The target is a DUF2148 domain-containing protein from Bacteroidota: MIQNETSLRHNALLEAGRRMLTAARTAPKGKGKDNLILLLVDGPELATLADYMDASVERHGRKFFHRDALNIRQAEAVVIMGTSLSNMGLNCGYCGFPTCEAKDKAGELPCAFPLNDLGIALGSACATAADLRVDTRVMFSAGTAAMELGWLGAECRAAYAIPLSATGKNPFFDRVSTRPQ

The starting design is a 73-residue minibinder: GRTLIERKLDVVEYNLFKSGNPRFIKAAPYLYRRLESLLRLAERRGEREAARRARRLMRRLYRAAKRNGIDVN

Co-folded model of the target and the binder:
């Protein structure tokens, strides 16, 4: 059997995505508490995601969503990671409140530690992709869009997306793609 | 104050019905399931007003999707 690399590429990037999810799942977490929601997305859902991002560019501060939507349309697959921001009970003060009790009395305000844990997981996943020579870019925009589409569940409060590509040139940082099309 | 669930409902409602952007309706099957998830969360937390609002938005979205030839079921 003789197989062209281009016919094998999609499955190879899905496998890379699966390895990235493992790297994220096993990343260190505060108190060993695992709040991560991890997805691998390909196929027509990528167009749905990009279309949603483009539809939302008129909302305040979202003009750059169009540039990122172009990257999502170019991706072979996308890893999406999110987390709830529930209080972890550490009384660390990183959120700006002196105790977790004080934060809880002020309302449903985010805990800092699940965000820190999400950042460690993102780094772990991106390092795995780099070891496999897969091009990536961490995106707030596509993560937010996926969350608003409901893909990460009702309790998710923060999310990032990592598009995957292996075309011979990293399309996610190409200087030609720095403005909306 | 406005609860977290209510703020999430605000985003869905704004995009679909207040933004003036008809392209959001293309995401109706996903947004319908999101409204259902928010409804179930509101019910679990005893947030009766949020639950009623989520049901109203689901009905409104069902009708809007049907007018656009989109099946949310």

Two binder helices face a site formed by the target's stretches E45 to R59 and M147 to R157, plus its loop residue E108. No experimental measurements stand behind this account, so every structure and binding effect is a computed prediction.

## Round 1: L38V and R45P

On the binder's second helix, L38 rests against target A154 and R45 forms a salt bridge with target E108. What do the swaps L38V and R45P do?

They are expected to reduce affinity sharply, so the starting design remains the running best. The variant cannot be placed reliably on the target. Proline has no charge and disrupts helices, making it a plausible cause, though valine may contribute.

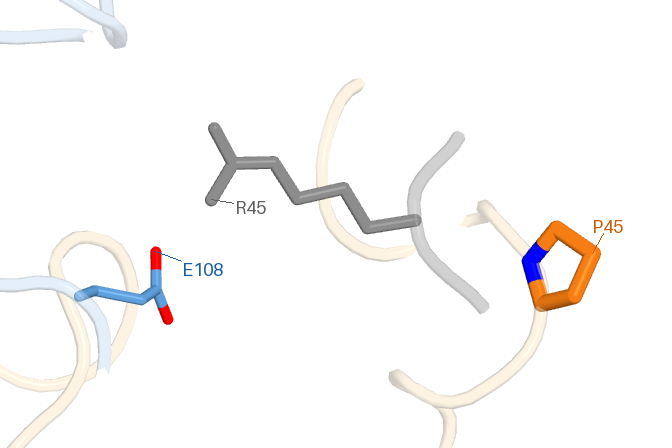
R45P beside target E108, with the variant laid onto the earlier pose, the old side chain gray, the new one orange and the target blue. Throughout, dashed lines are the polar contacts of just the one model drawn; the text follows the consensus of the predictions, so the two can differ.

## Round 2: R23L and L38N

Binder R23, also on the second helix, lies near the like-charged target R73. What if R23L is paired with L38N, at the contact with target A154?

The pair is expected to reduce affinity greatly and is dropped. L23 only grazes target A55, and N38 hardly reaches A154. Losing leucine's nonpolar contact may outweigh any relief from charge repulsion.

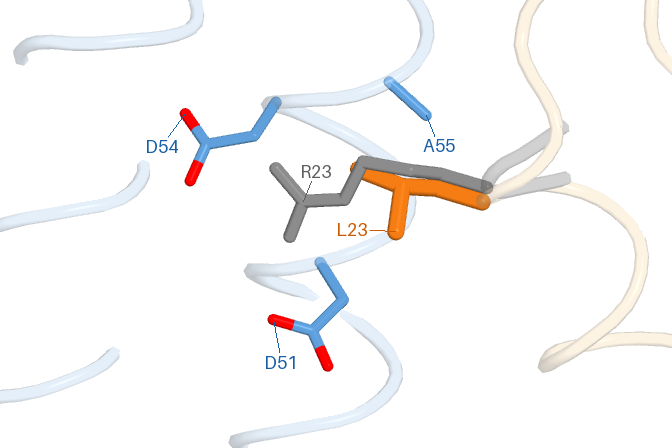
R23L with target D51, D54 and A55.

## Round 3: L4Y and R34N

On the binder's first helix, L4 touches target E108 and R157. On the second, R34 lies along target E148 to G150. How do L4Y and R34N fare?

Together they are expected to enhance affinity, and both enter the running best. Y4 adds hydrogen bonds to the target backbone at A154 and C156, while the shorter N34 keeps arginine's bond to the E148 backbone. Either could account for the gain.

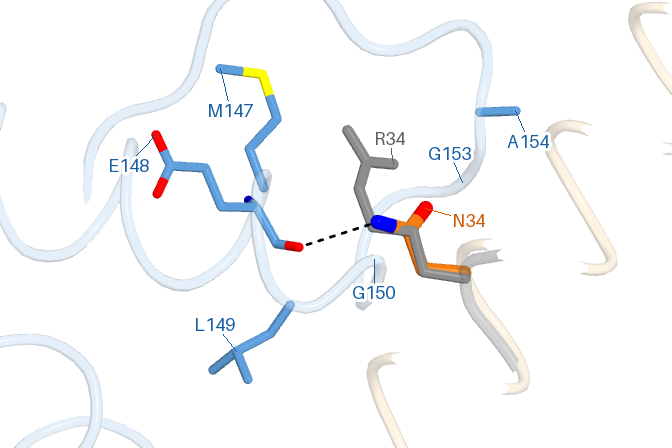
R34N with target M147 to G150, G153 and A154.

## Round 4: Y4L and R23Y

What happens when Y4L removes the tyrosine bonded to the target backbone, and R23Y replaces the charge near target R73?

Predicted affinity hardly moves, and neither swap is kept. L4 retains its backbone bond to target E108, and Y23 hydrogen-bonds to target D51, while binder R44 loses its salt bridge to target E155. Gains and losses may cancel.

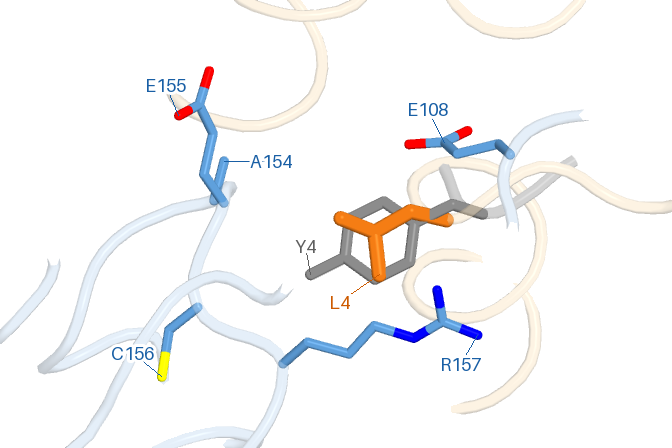
Y4L with target E108 and A154 to R157.

## Round 5: K8D and R23Y

Binder K8, on the first helix, hydrogen-bonds to the backbone of target C156. What does K8D do alongside R23Y, near target R73?

Affinity is expected to stay about the same, so the running best stands. D8 finds a salt bridge with target R157, and Y23 lies against target D51, Y52 and A55. Position 8 seems able to trade one polar partner for another.

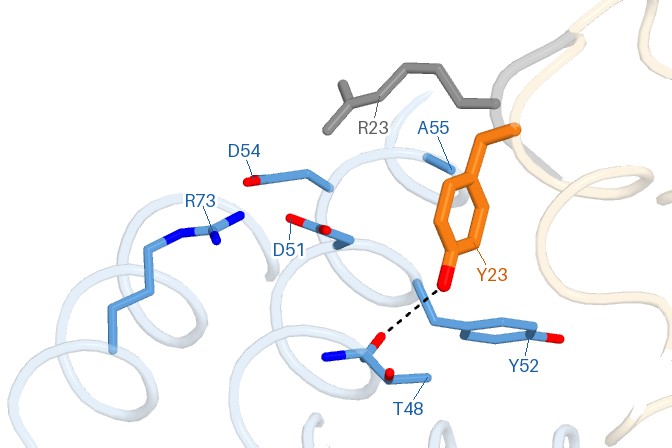
R23Y with target T48, D51, Y52, D54, A55 and R73.

## Round 6: V11L and L41A

The binder's V11, on the first helix, contacts target R59 and E148, and its L41, on the second, contacts target A154 and E155. What follows from V11L and L41A?

These swaps are expected to enhance affinity and are carried forward. L11 rests on E148, A41 makes little contact, and binder Y4 gains a hydrogen bond to E155. Alanine may leave room for that bond, but the contacts do not clearly explain the result.

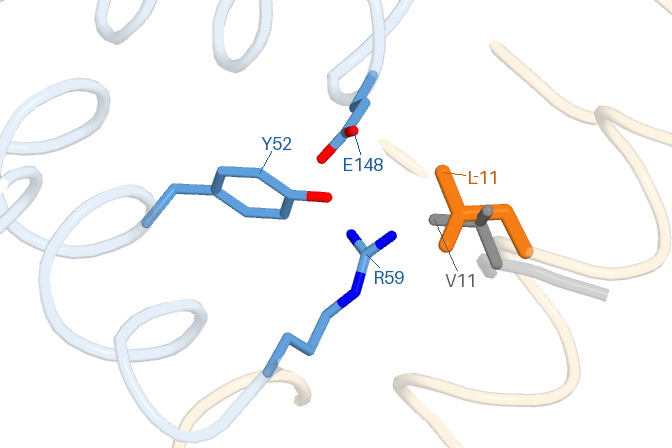
V11L with target Y52, R59 and E148.

## Round 7: S37V and R44M

On the binder's second helix, S37 skims target G153 and A154, and R44 pairs with target E155. How does the design respond to S37V and R44M?

The change is expected to reduce affinity substantially and is discarded. V37 sits closer against G153 and A154, but M44 finds no lasting partner. The added packing probably cannot repay the lost salt bridge.

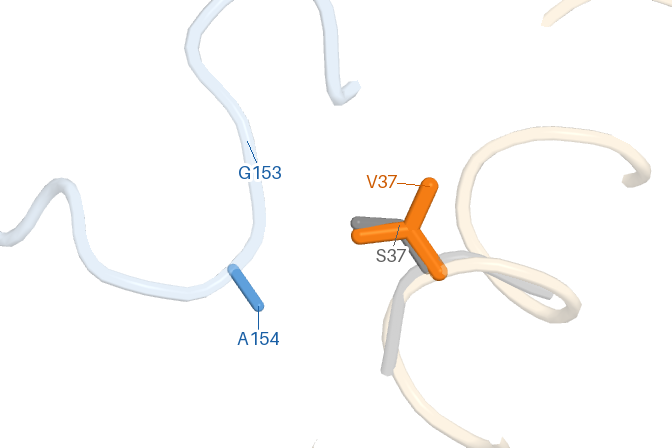
S37V with target G153 and A154.

## Round 8: R23W and F24L

Binder R23 now leans on target D54 and A55, and its neighbor F24 covers target Y52, A55 and S56. What comes of R23W and F24L?

A large reduction in affinity is expected, so neither stays. W23 merely brushes target D51, and L24 no longer reaches S56. Both side chains appear to fit this target helix less closely.

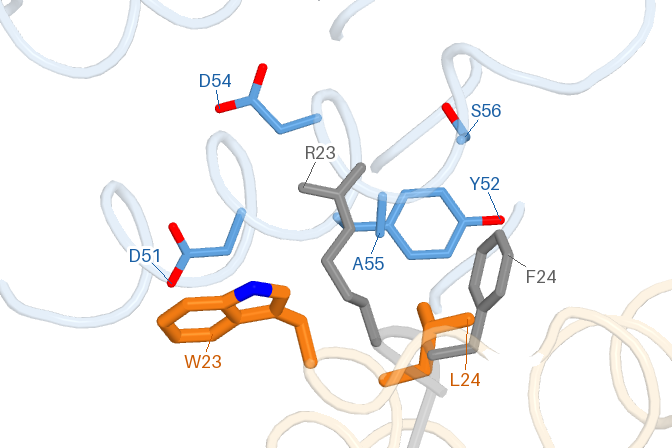
R23W and F24L with target D51, Y52 and D54 to S56.

## Round 9: A27F and S37Q

On the second helix, binder A27 is just within reach of target Y52 and L149, as binder S37 is of target G153 and A154. What do A27F and S37Q bring?

They are expected to enhance affinity, giving a new running best. F27 spreads across target T48, D51, Y52, A55 and L149, and Q37 hydrogen-bonds to the backbone of target G150. Binder K26 also gains a salt bridge to D51. The ring likely fills space that alanine left empty, though the polar contacts may matter too.

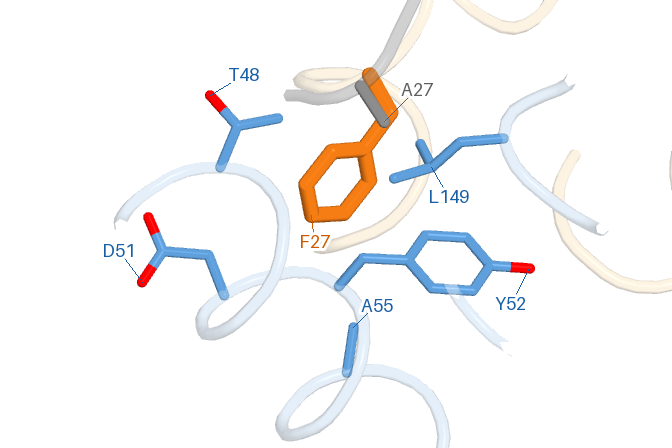
A27F with target T48, D51, Y52, A55 and L149.

## Round 10: N34E and R44L

Binder N34 bonds to the backbone of target E148, and binder R44 still pairs with target E155. Where do N34E and R44L lead?

This pair is expected to reduce affinity and is set aside. E34 touches only target G150, L44 has no stable contact, and binder Y4 loses its hold on E155. Glutamate cannot donate the hydrogen bond that asparagine and arginine both supplied, which may compound the missing salt bridge.

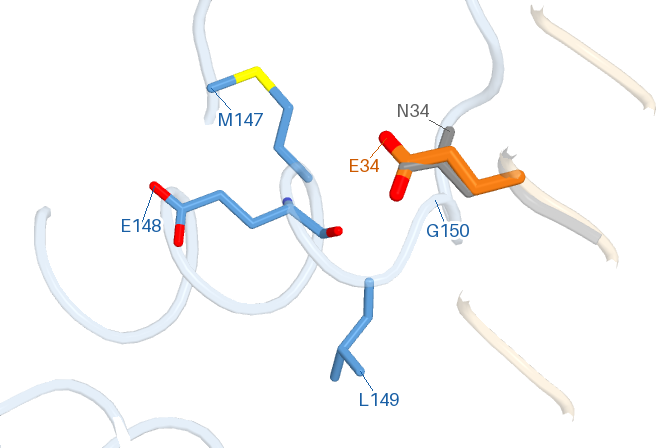
N34E with target M147 to G150.

## Round 11: Y4T and A41K

Binder Y4 contacts target E108, E155 and R157, while binder A41 scarcely meets target A154 and E155. What is the effect of Y4T and A41K?

Little change in affinity is expected, and the running best holds. T4 hydrogen-bonds to E108 and K41 forms a salt bridge with E155. These gains may be offset as binder Y30 and Q37 lose their bonds to target E45 and G150.

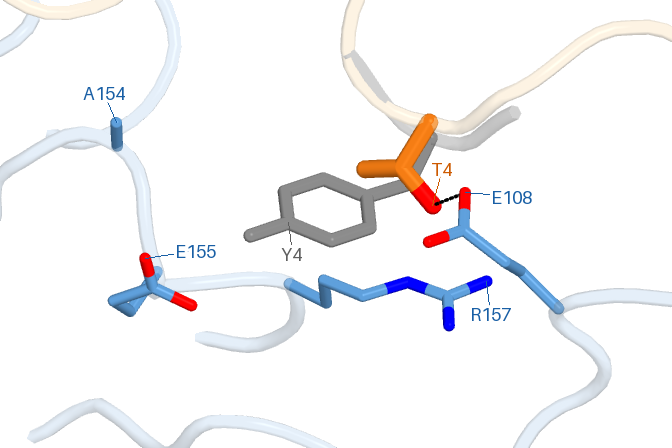
Y4T with target E108, A154, E155 and R157.

## Round 12: T3S and F24Y

The binder's loop residue T3 lightly touches target E108, and its F24 lies on target Y52, A55 and S56. What about T3S and F24Y?

Predicted affinity is essentially level, so neither is adopted. S3 stays peripheral, Y24 keeps Y52 and S56, and binder N21 gains a hydrogen bond to target E58. Retaining the aromatic ring probably preserves most of the fit.

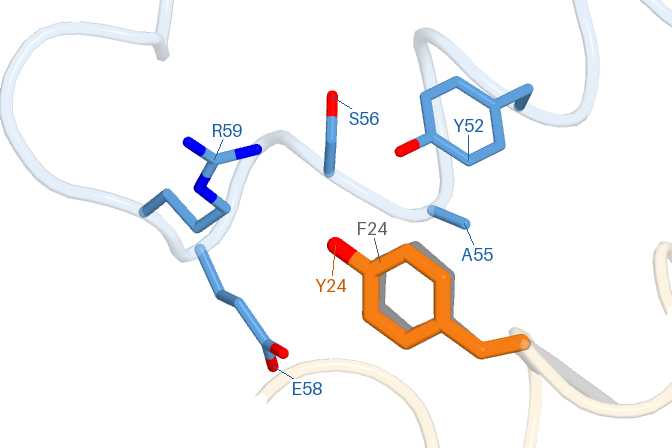
F24Y with target Y52, A55, S56, E58 and R59.

## Round 13: F27Y and R45K

Binder F27 sits among target residues including Y52 and L149, and binder R45 pairs with target E108. How do F27Y and R45K compare?

They are expected to reduce affinity steeply and are not kept. Y27 bonds to the target backbone at D51 and Y52 but loses A55. K45 switches to target E155, which binder Y4 no longer contacts. Burying a hydroxyl may be costly, as may giving up the E108 bridge.

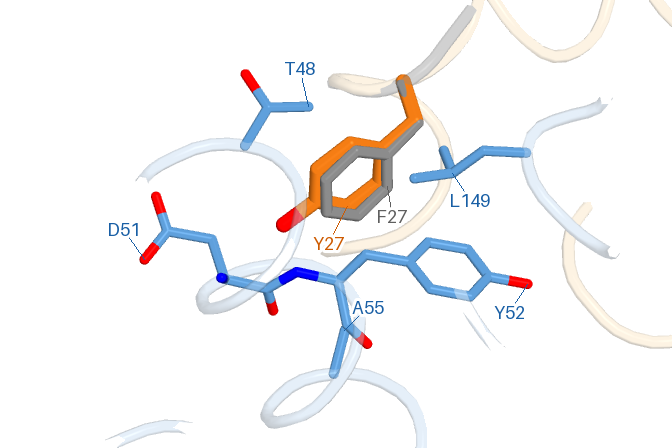
F27Y with target T48, D51, Y52, A55 and L149.

## Round 14: Y4Q and F24I

The binder's Y4 lies against target E108, E155 and R157, and its F24 against target Y52, A55 and S56. What happens with Y4Q and F24I?

Replacing both rings is expected to reduce affinity, so they stay. Q4 keeps the backbone bond to E108 and the R157 contact but loses E155, and I24 touches only A55. As with leucine earlier, an aliphatic side chain at 24 seems to cover too little surface.

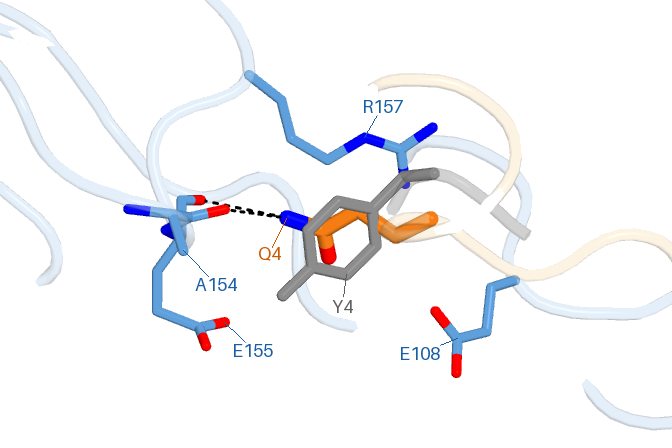
Y4Q with target E108, A154, E155 and R157.

## Round 15: K26E and L31R

On the binder's second helix, K26 pairs with target D51 and L31 sits at the edge of target E148 and L149. What do K26E and L31R change?

They are expected to reduce affinity by a wide margin and are dropped. R31 bonds to the E148 backbone, but E26 loses the salt bridge, and binder N15 and F24 lose contact with target Y52. Repulsion from D51, or crowding by arginine, may unsettle this region.

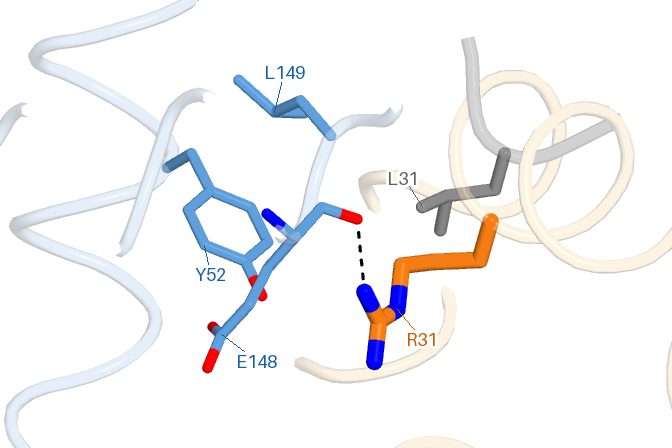
L31R with target Y52, E148 and L149.

## Round 16: N15L and L38G

Binder N15, on the first helix, hydrogen-bonds to target Y52, and binder L38 rests on target A154. What results from N15L and L38G?

The swaps are expected to reduce affinity, leaving the running best in place. L15 touches target Y52 and R59 without the hydrogen bond, and G38 makes no persistent contact. Glycine may also loosen the helix.

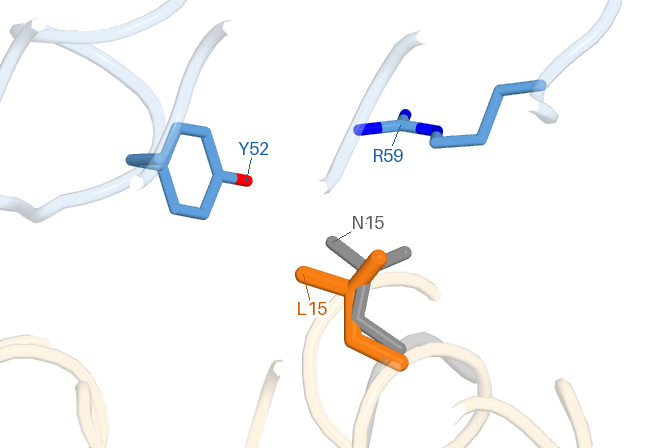
N15L with target Y52 and R59.

## What the predictions favor

The best design overall comes from round 9: GRTYIERKLDLVEYNLFKSGNPRFIKFAPYLYRNLEQLLRAAERRGEREAARRARRLMRRLYRAAKRNGIDVN

It carries L4Y, V11L, A27F, R34N, S37Q and L41A, which together are expected to enhance affinity greatly over the start, and its interface is predicted with confidence.

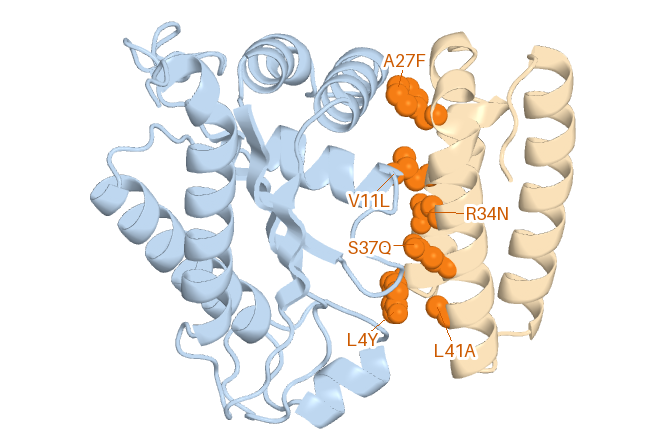
The final complex, with the target pale blue, the binder pale orange and side chains that differ from the start as orange spheres.

Because swaps came in pairs, preferences at single positions are inferences. The predictions favor aromatic packing around target Y52 and L149, with phenylalanine at binder position 27 and phenylalanine or tyrosine at 24, beside the unchanged Y30. They also favor hydrogen-bond donors at 34 and 37 for the target backbone, asparagine at 15 for target Y52, and leucine at 38 against target A154. Binder K26, R44 and R45 supply positive charges for target D51, E155 and E108. Binder positions 4, 8 and 41 appear more tolerant.

The predictions argue against uncharged replacements for binder R44, acidic residues at 26 or 34, aliphatic residues at 24, smaller or polar residues at 38, and proline in the helix. Even a mild-looking pair such as F27Y and R45K is disfavored.